The target is DNA recombination-mediator protein A from an Acidobacteriota bacterium.

Target sequence: MFIGIVGSSKAGEDSVDIITNYLSTLDPEKDTIVSGAGRGVDTIAANIAKTKKFNLIEYASTGYSWDEYKKRNLQIAEKADKVVSFAYPFKTTKCYHCANAGRDDNHEKTAGCYTGMKNGNYEVIIII

Starting binder: MSEEGEEFLEALEEHPEKYRALYADIVRDLKSGSPEDREEAIFAFSMLGDELADAINWEIYDKYYEAIMNRDANPEELEELIEIFERALQ

Computed backbone of the complex, before any changes:
């Protein structure tokens, strides 16, 4: 399967174990990791995927406009069979994407939920 | 403009050339009256939050995020946000 990994751009070392545990449920011979090549979760997941010998596909934005970020996010959404977002717990305002999907998950806002929403088969994992 | 608005503007001005096109896209979508452009504005504002995570005050960001989501309930805050981006583009 093609697994899109997205999530918090603020993620640090405290996210390594939860991302590692998820990737350990996958098979490097059968599954390919798809990444947005961004900061935080994207980089951490990509590094773990390389260490575990996963095939890795990276879609980098060609610039810093919304149209360029959107194109990158849509490339991930189209390629992936599933999108998994790693996000920190709720702050004050629900993520727009999750609220509109009727999800109870309260987590920080991320552009990764846009990618998950466009893919249509997405899961949010809360970084505790 | 409010003190919170001035603080948010200062964060946007830390990297004005790098994110200039993103700010312009947000202003365009915020000024549109269409539901599709409101959705685009929320997504673009979410990307801004990701990119400027180290510079922004999250309580102030959440206030403006709520104003985008509920523009009829928070018209003054939405107008302030548009002004902030327009000033950042100067």
């Amino acid at each position: 399967m093609f697994i899109g990994i997205v999530g918090s751009s603020k993620a640090g070392e405290d996210s390594v174990d939860i991302i590692t545990n998820y990737l350990s449920t996958l098979d490097p011979e059968k599954d390919t990791i798809v990444s947005g090549a961004g900061r935080g979760v994207d980089t951490i997941a990509a590094n773990i995927a390389k260490t575990k010998k996963f095939n890795l596909i990276e879609y980098a934005s060609t610039g810093y406009s919304w149209d360029e970020y959107k194109k990158r996010n849509l490339q991930i959404a189209e390629k992936a069979d599933k999108v998994v977002s790693f996000a920190y717990p709720f702050k004050t305002t629900k993520c727009y994407h999750c609220a509109n999907a009727g999800r109870d998950d309260n987590h920080e806002k991320t552009a990764g939920c846009y990618t998950g929403m466009k893919n249509g088969n997405y899961e949010v994992i809360i970084i505790i | 403009m409010s003190e919170e608005g001035e603080e948010f503007l200062e964060a946007l001005e830390e990297h004005p050339e790098k994110y200039r096109a993103l700010y312009a896209d947000i202003v365009r979508d915020l000024k549109s009256g269409s539901p599709e452009d409101r959705e685009e504005a929320i997504f673009a504002f979410s990307m801004l939050g990701d990119e400027l995570a180290d510079a922004i005050n999250w309580e102030i960001y959440d206030k403006y995020y709520e104003a985008i989501m509920n523009r009829d309930a928070n018209p003054e805050e939405l107008e302030e946000l548009i002004e902030i981006f327009e000033r950042a583009l100067q």

Every structure and outcome here comes from computation, and none from measurement.

## Step 1

Problem: In helix 4, the binder's Y65 packs against target T93, Y96 and K109 and hydrogen-bonds to the Y96 backbone. What does Y65E do?

Solution: It underperforms in silico, so the starting design remains the parent. Glutamate only grazes those residues, probably lacking the ring's breadth and reach.

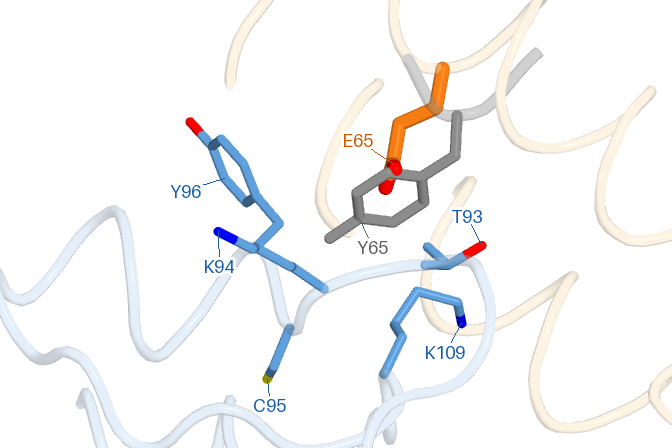
Y65E beside target T93, Y96 and K109, with the old side chain gray, the new one orange and target residues blue. Dashes in these pictures mark polar contacts in a single prediction; the text goes by what most predictions agree on, which may be fewer bonds.

## Step 2

Problem: Y19, in binder helix 2, rests against target Y64. How does Y19S/Y65E fare?

Solution: The calculation strongly disfavors it and finds no reliable binding mode. The drop exceeds that of Y65E alone, suggesting that Y19's packing matters too.

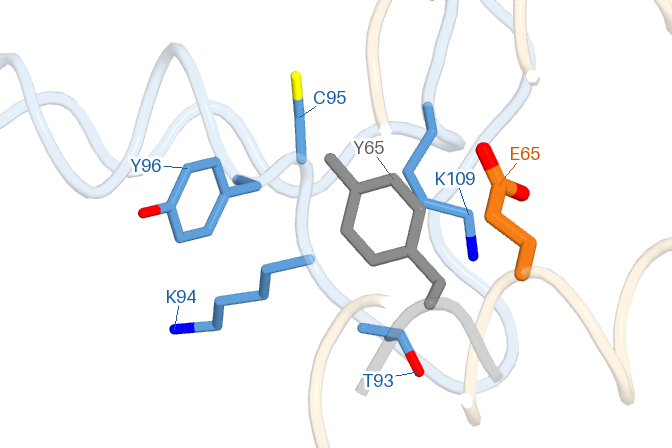
Y65E near target T93, Y96 and K109.

## Step 3

Problem: In binder helix 3, A44 touches target W66, while E51 hydrogen-bonds to target Y69 and, through its backbone, R39. What follows from A44Y/E51M?

Solution: The pair is predicted to impair binding severely, leaving the placement uncertain. Tyrosine may crowd W66, but neither change is isolated.

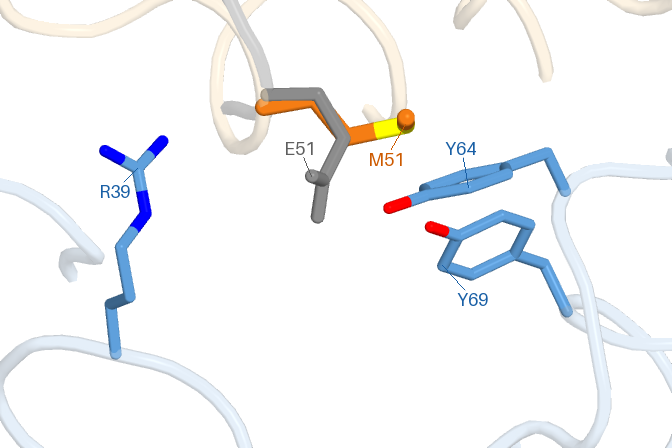
E51M with target R39, Y64 and Y69.

## Step 4

Problem: The binder's K18 lies against target Y64. Does K18I make a difference?

Solution: The calculation is about indifferent, and the parent stays. Isoleucine also packs on Y64, so lysine's charge seems dispensable.

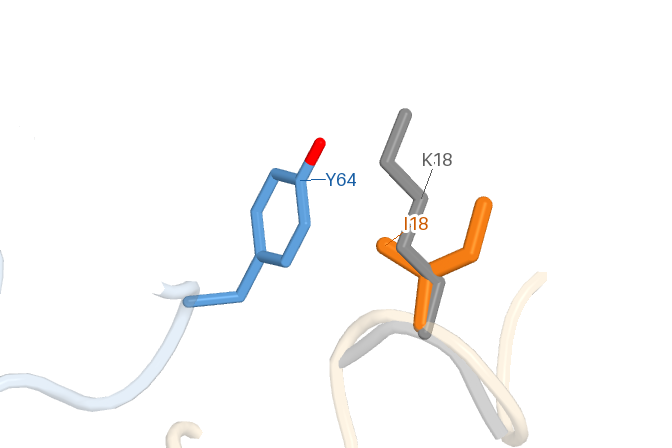
K18I beside target Y64.

## Step 5

Problem: Binder E40 hydrogen-bonds to target W66 and forms a salt bridge with K70. Binder F43 packs among target W66, Y96, H97, Y114 and M117. What about E40M/F43K?

Solution: It underperforms badly in silico, with no dependable docked structure. Losing the salt bridge or burying a positive charge could be responsible.

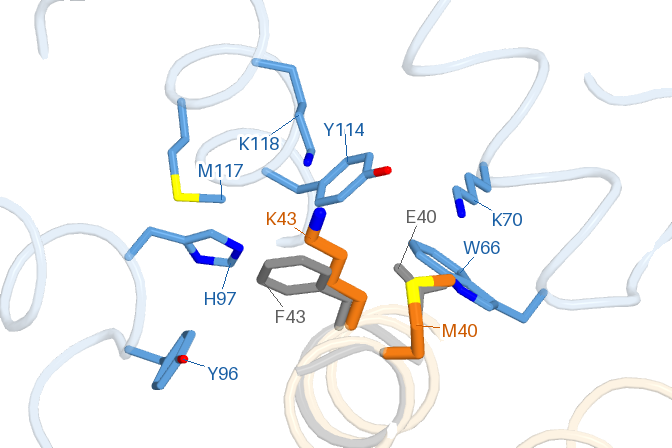
E40M/F43K overlaid on the parent's pose, near target W66, K70, H97 and Y114.

## Step 6

Problem: Can Y65R substitute for the binder's tyrosine against target T93, Y96 and K109?

Solution: It is heavily disfavored by the calculation, and no convincing complex emerges. Arginine may be repelled by K109, besides lacking the ring.

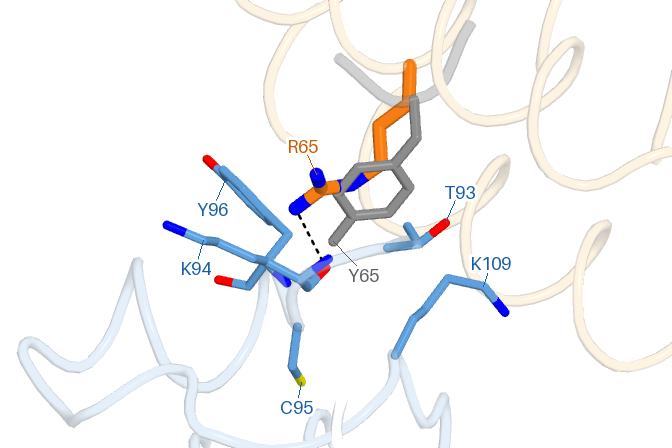
Y65R near target T93, Y96 and K109.

## Step 7

Problem: Y65F removes only the hydroxyl from the binder ring that contacts target T93, Y96 and K109. How much does that matter?

Solution: The change is predicted to impair binding sharply. Phenylalanine still packs on Y96 and K109 but loses T93 and the backbone hydrogen bond, suggesting that the hydroxyl anchors the ring. The contacts do not explain why glutamate cost less.

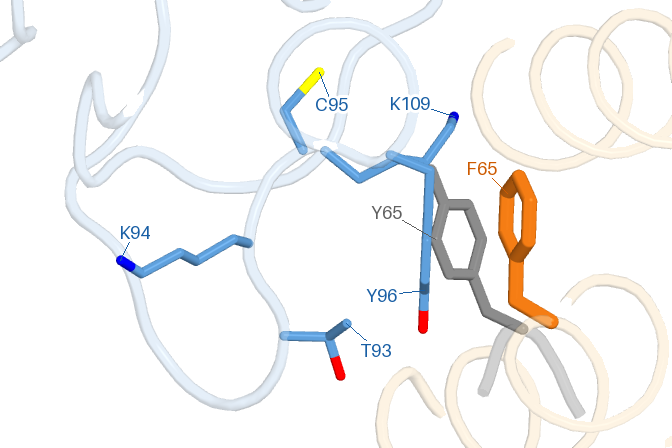
Y65F with target T93, Y96 and K109.

## Step 8

Problem: Y19L puts an aliphatic side chain where the binder's tyrosine meets target Y64. What happens?

Solution: The variant greatly underperforms in silico and cannot be placed with confidence. Hydrophobicity alone apparently does not replace tyrosine here.

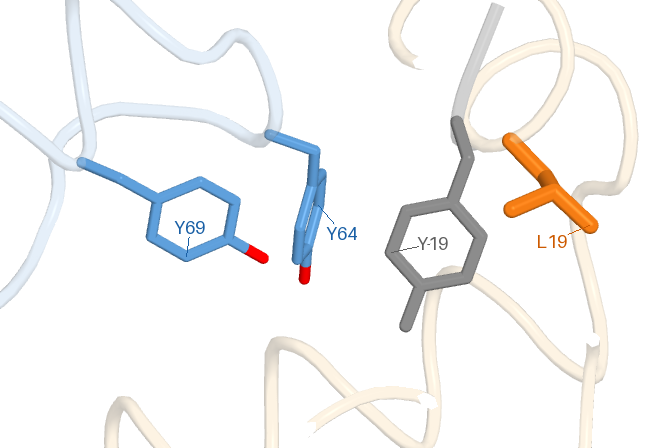
Y19L overlaid on the parent's pose, near target Y64 and Y69.

## Step 9

Problem: Binder E39 grazes target Y96, which binder Y65 both packs against and hydrogen-bonds. How does E39R/Y65L compare?

Solution: The calculation disfavors it by a wide margin. The arginine brushes target N100, and leucine keeps only K109. Binder M47 and D50 also lose target A111, suggesting a broader loosening.

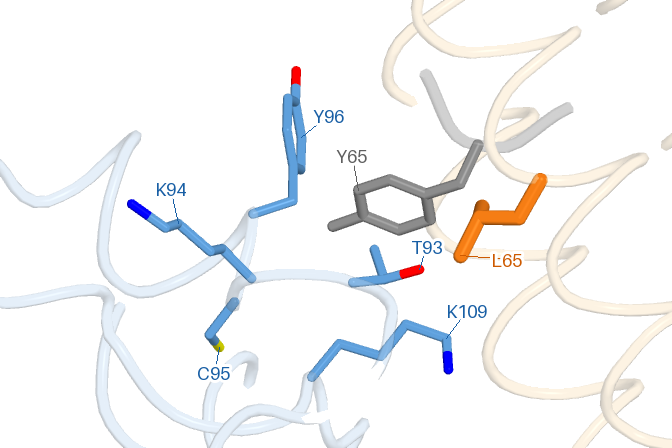
Y65L with target T93, Y96 and K109.

## Step 10

Problem: Binder F43 sits among target W66, Y96, H97, Y114 and M117, and binder D54 forms a salt bridge with target R39. What does F43D/D54Q do?

Solution: The pair is predicted to improve binding and becomes the parent. D43 still packs on W66 and Y114 and hydrogen-bonds to H97. Q54 makes no lasting contact, but binder E51 now pairs with R39, and binder E66 bonds to target T93. A polar partner may suit H97, though neither change can be credited alone.

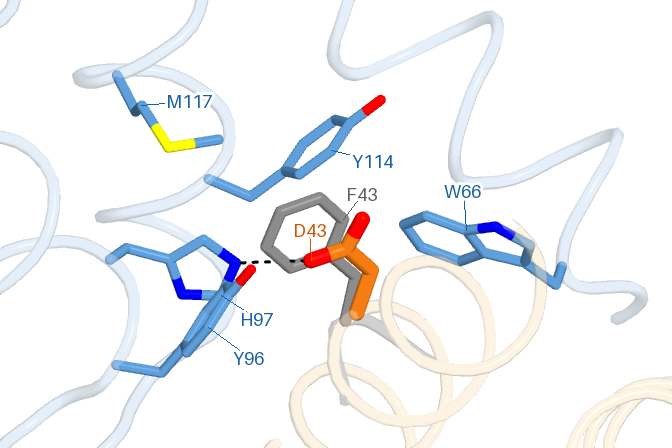
F43D among target W66, Y96, H97, Y114 and M117.

## Step 11

Problem: A44G removes the binder methyl group that touches target W66. What is the effect?

Solution: It underperforms the new parent in silico. Glycine scarcely reaches W66 and may weaken the helix, which new binder contacts with target D67 apparently cannot offset.

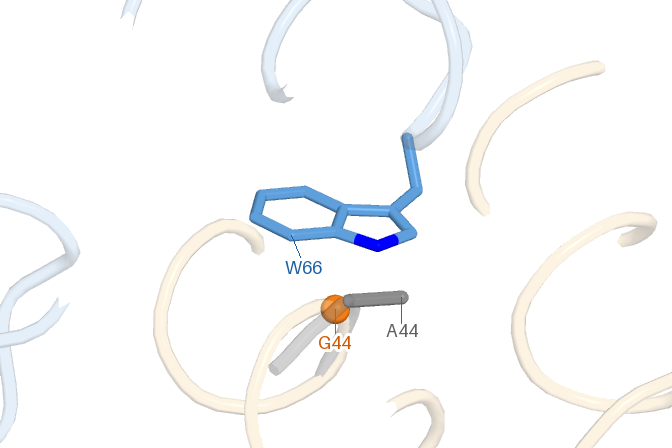
A44G beside target W66.

## Step 12

Problem: Binder M47 packs against target W66, Y69 and A111, while binder Y65 holds target Y96. How does M47L/Y65H fare?

Solution: It is strongly disfavored by the calculation. Leucine loses A111, histidine loses Y96, and binder D62's salt bridge to target K109 disappears. Both replacements may be too short.

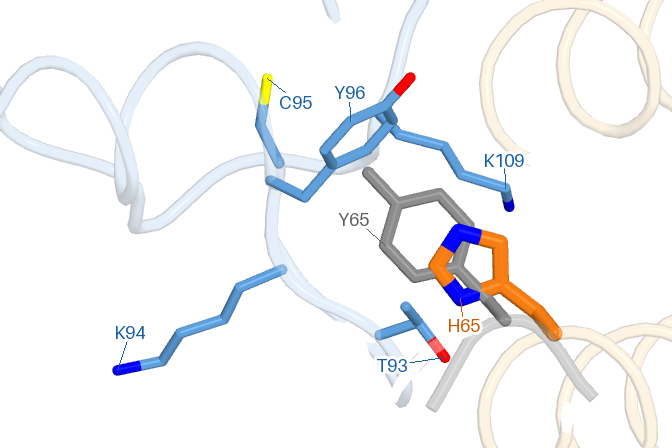
Y65H with target T93, Y96 and K109.

## Step 13

Problem: Binder E51 contacts target R39 through a salt bridge and a backbone hydrogen bond, and both bonds to and packs on target Y69. What does E51V do?

Solution: Predicted binding is about unchanged, and the parent is kept. Valine retains the backbone bond and Y69 packing, which seem to matter more than the charge.

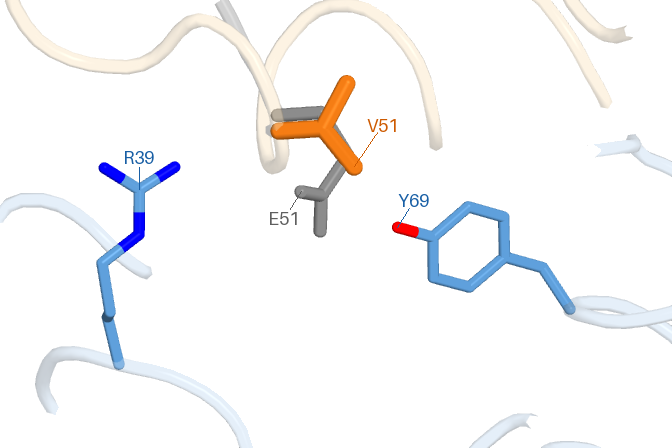
E51V with target R39 and Y69.

## Step 14

Problem: Binder Y19 lies on target Y64, and binder A53 on target K10. What comes of Y19R/A53G?

Solution: Binding is predicted to be greatly impaired, with no trustworthy arrangement of the chains. This fits the earlier Y19 replacements, although glycine may also contribute.

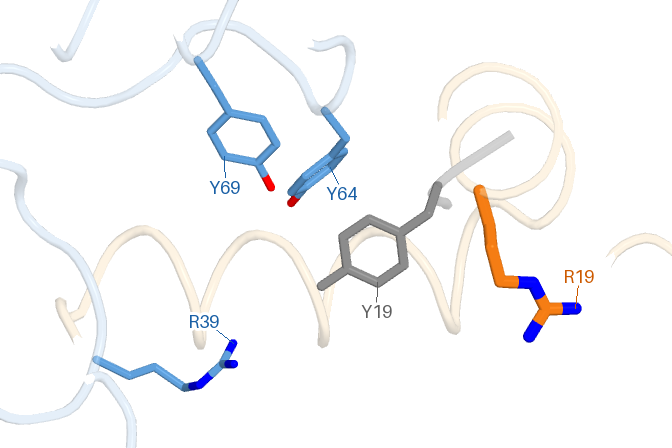
Y19R overlaid on the parent's pose, near target R39, Y64 and Y69.

## Step 15

Problem: E51F introduces a ring where the binder's glutamate meets target R39 and Y69. How is it received?

Solution: The calculation strongly disfavors it. Phenylalanine only skims target S9 and R39, losing the backbone bond and Y69 packing that valine kept. It is probably too bulky.

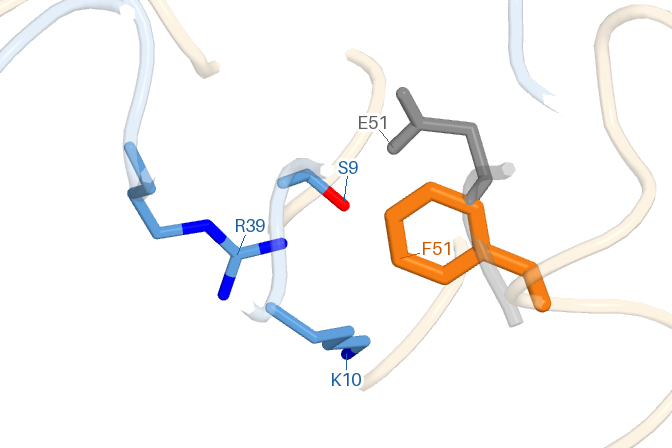
E51F near target S9, K10 and R39, with the parent overlaid on the new pose.

## Step 16

Problem: In binder helix 4, D62 touches target F90, hydrogen-bonds to T92 and T93, and pairs with K109. What does D62K do?

Solution: It underperforms severely in silico. Only the F90 contact survives, and binder Y65 stops packing on target Y96. Lysine cannot accept hydrogen bonds and likely repels K109.

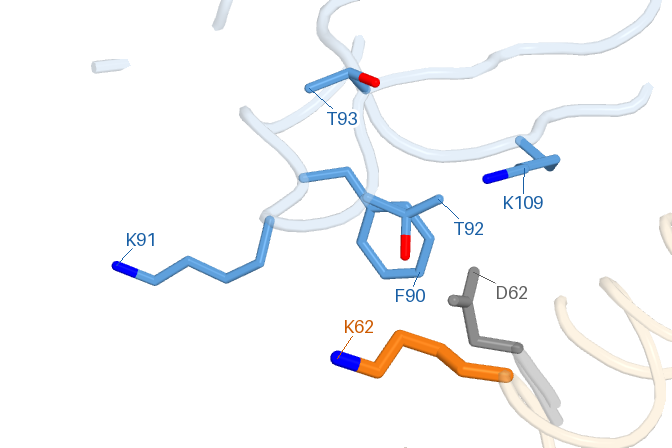
D62K with target F90, T92, T93 and K109.

## Step 17

Problem: Binder L22 packs on target W66, and binder E39 now hydrogen-bonds to target Y96. What about L22D/E39Q?

Solution: The pair is predicted to impair binding drastically, and the docking becomes unreliable. Replacing leucine with a charge beside W66 is a plausible cause, but E39Q may share the blame.

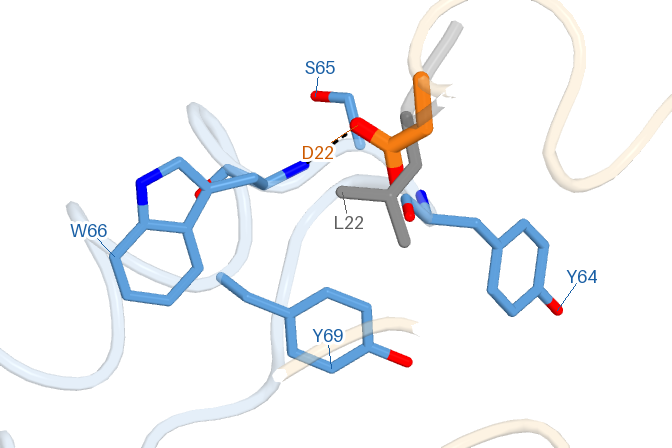
L22D near target Y64, S65, W66 and Y69.

## Step 18

Problem: In binder helix 3, S46 lies just within reach of target H97, T110 and A111. How does S46E compare?

Solution: It outperforms the parent in silico and replaces it. Glutamate hydrogen-bonds to H97, and binder E39 gains packing on target Y96. The longer side chain probably spans a gap that serine bridged poorly.

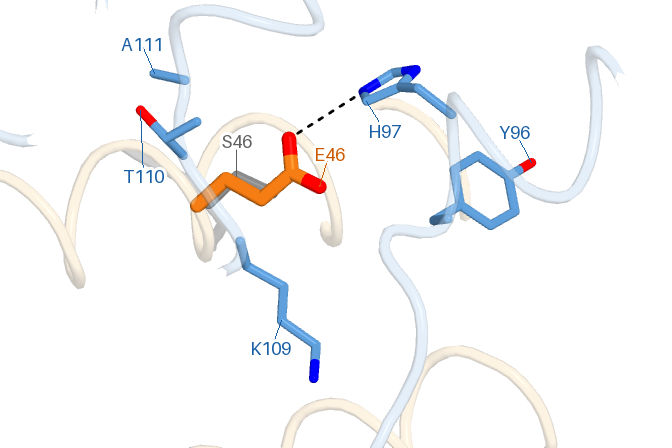
S46E with target Y96, H97, T110 and A111.

## Step 19

Problem: Binder K18 touches target Y64, and binder M47 fits against target W66, Y69 and A111. What does K18R/M47F do?

Solution: The calculation heavily disfavors it. Arginine keeps Y64 but approaches the like-charged target R39, while binder Y19 loses Y64. Phenylalanine, like leucine, misses A111. Repulsion or poor fit could each contribute.

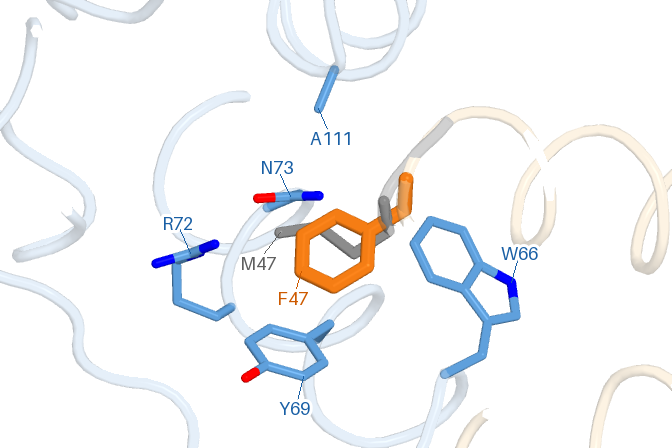
M47F with target W66, Y69 and A111.

## What the target wants

The best design is the step 18 parent, carrying F43D/S46E/D54Q. It far outperforms the start in silico, with a confidently predicted interface.

Final binder: MSEEGEEFLEALEEHPEKYRALYADIVRDLKSGSPEDREEAIDAFEMLGDELAQAINWEIYDKYYEAIMNRDANPEELEELIEIFERALQ

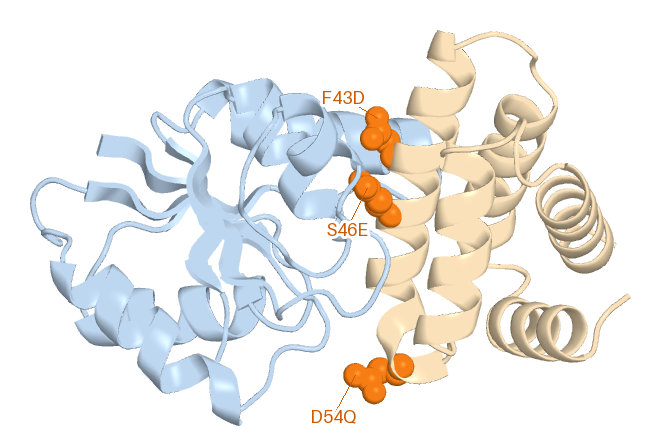
The final complex, with the target pale blue, the binder pale orange and changed side chains as orange spheres.

The predictions favor tyrosine at binder positions 19 and 65, against target Y64 and Y96 respectively. Around target W66, they favor a small alanine at 44 and appear to prefer leucine at 22 and flexible methionine at 47, though those two were only changed alongside other positions.

Acidic binder residues suit the polar and basic patches: D43 and E46 at target H97, D62 at target T92 and K109, and probably E40 at target K70. Binder position 18 tolerates isoleucine, and 51 tolerates valine, which preserves the backbone bond to target R39 and packing on Y69.

The calculations argue against replacing either tyrosine, placing glycine at 44 or a bulky ring at 51, and bringing positive charge toward target K109.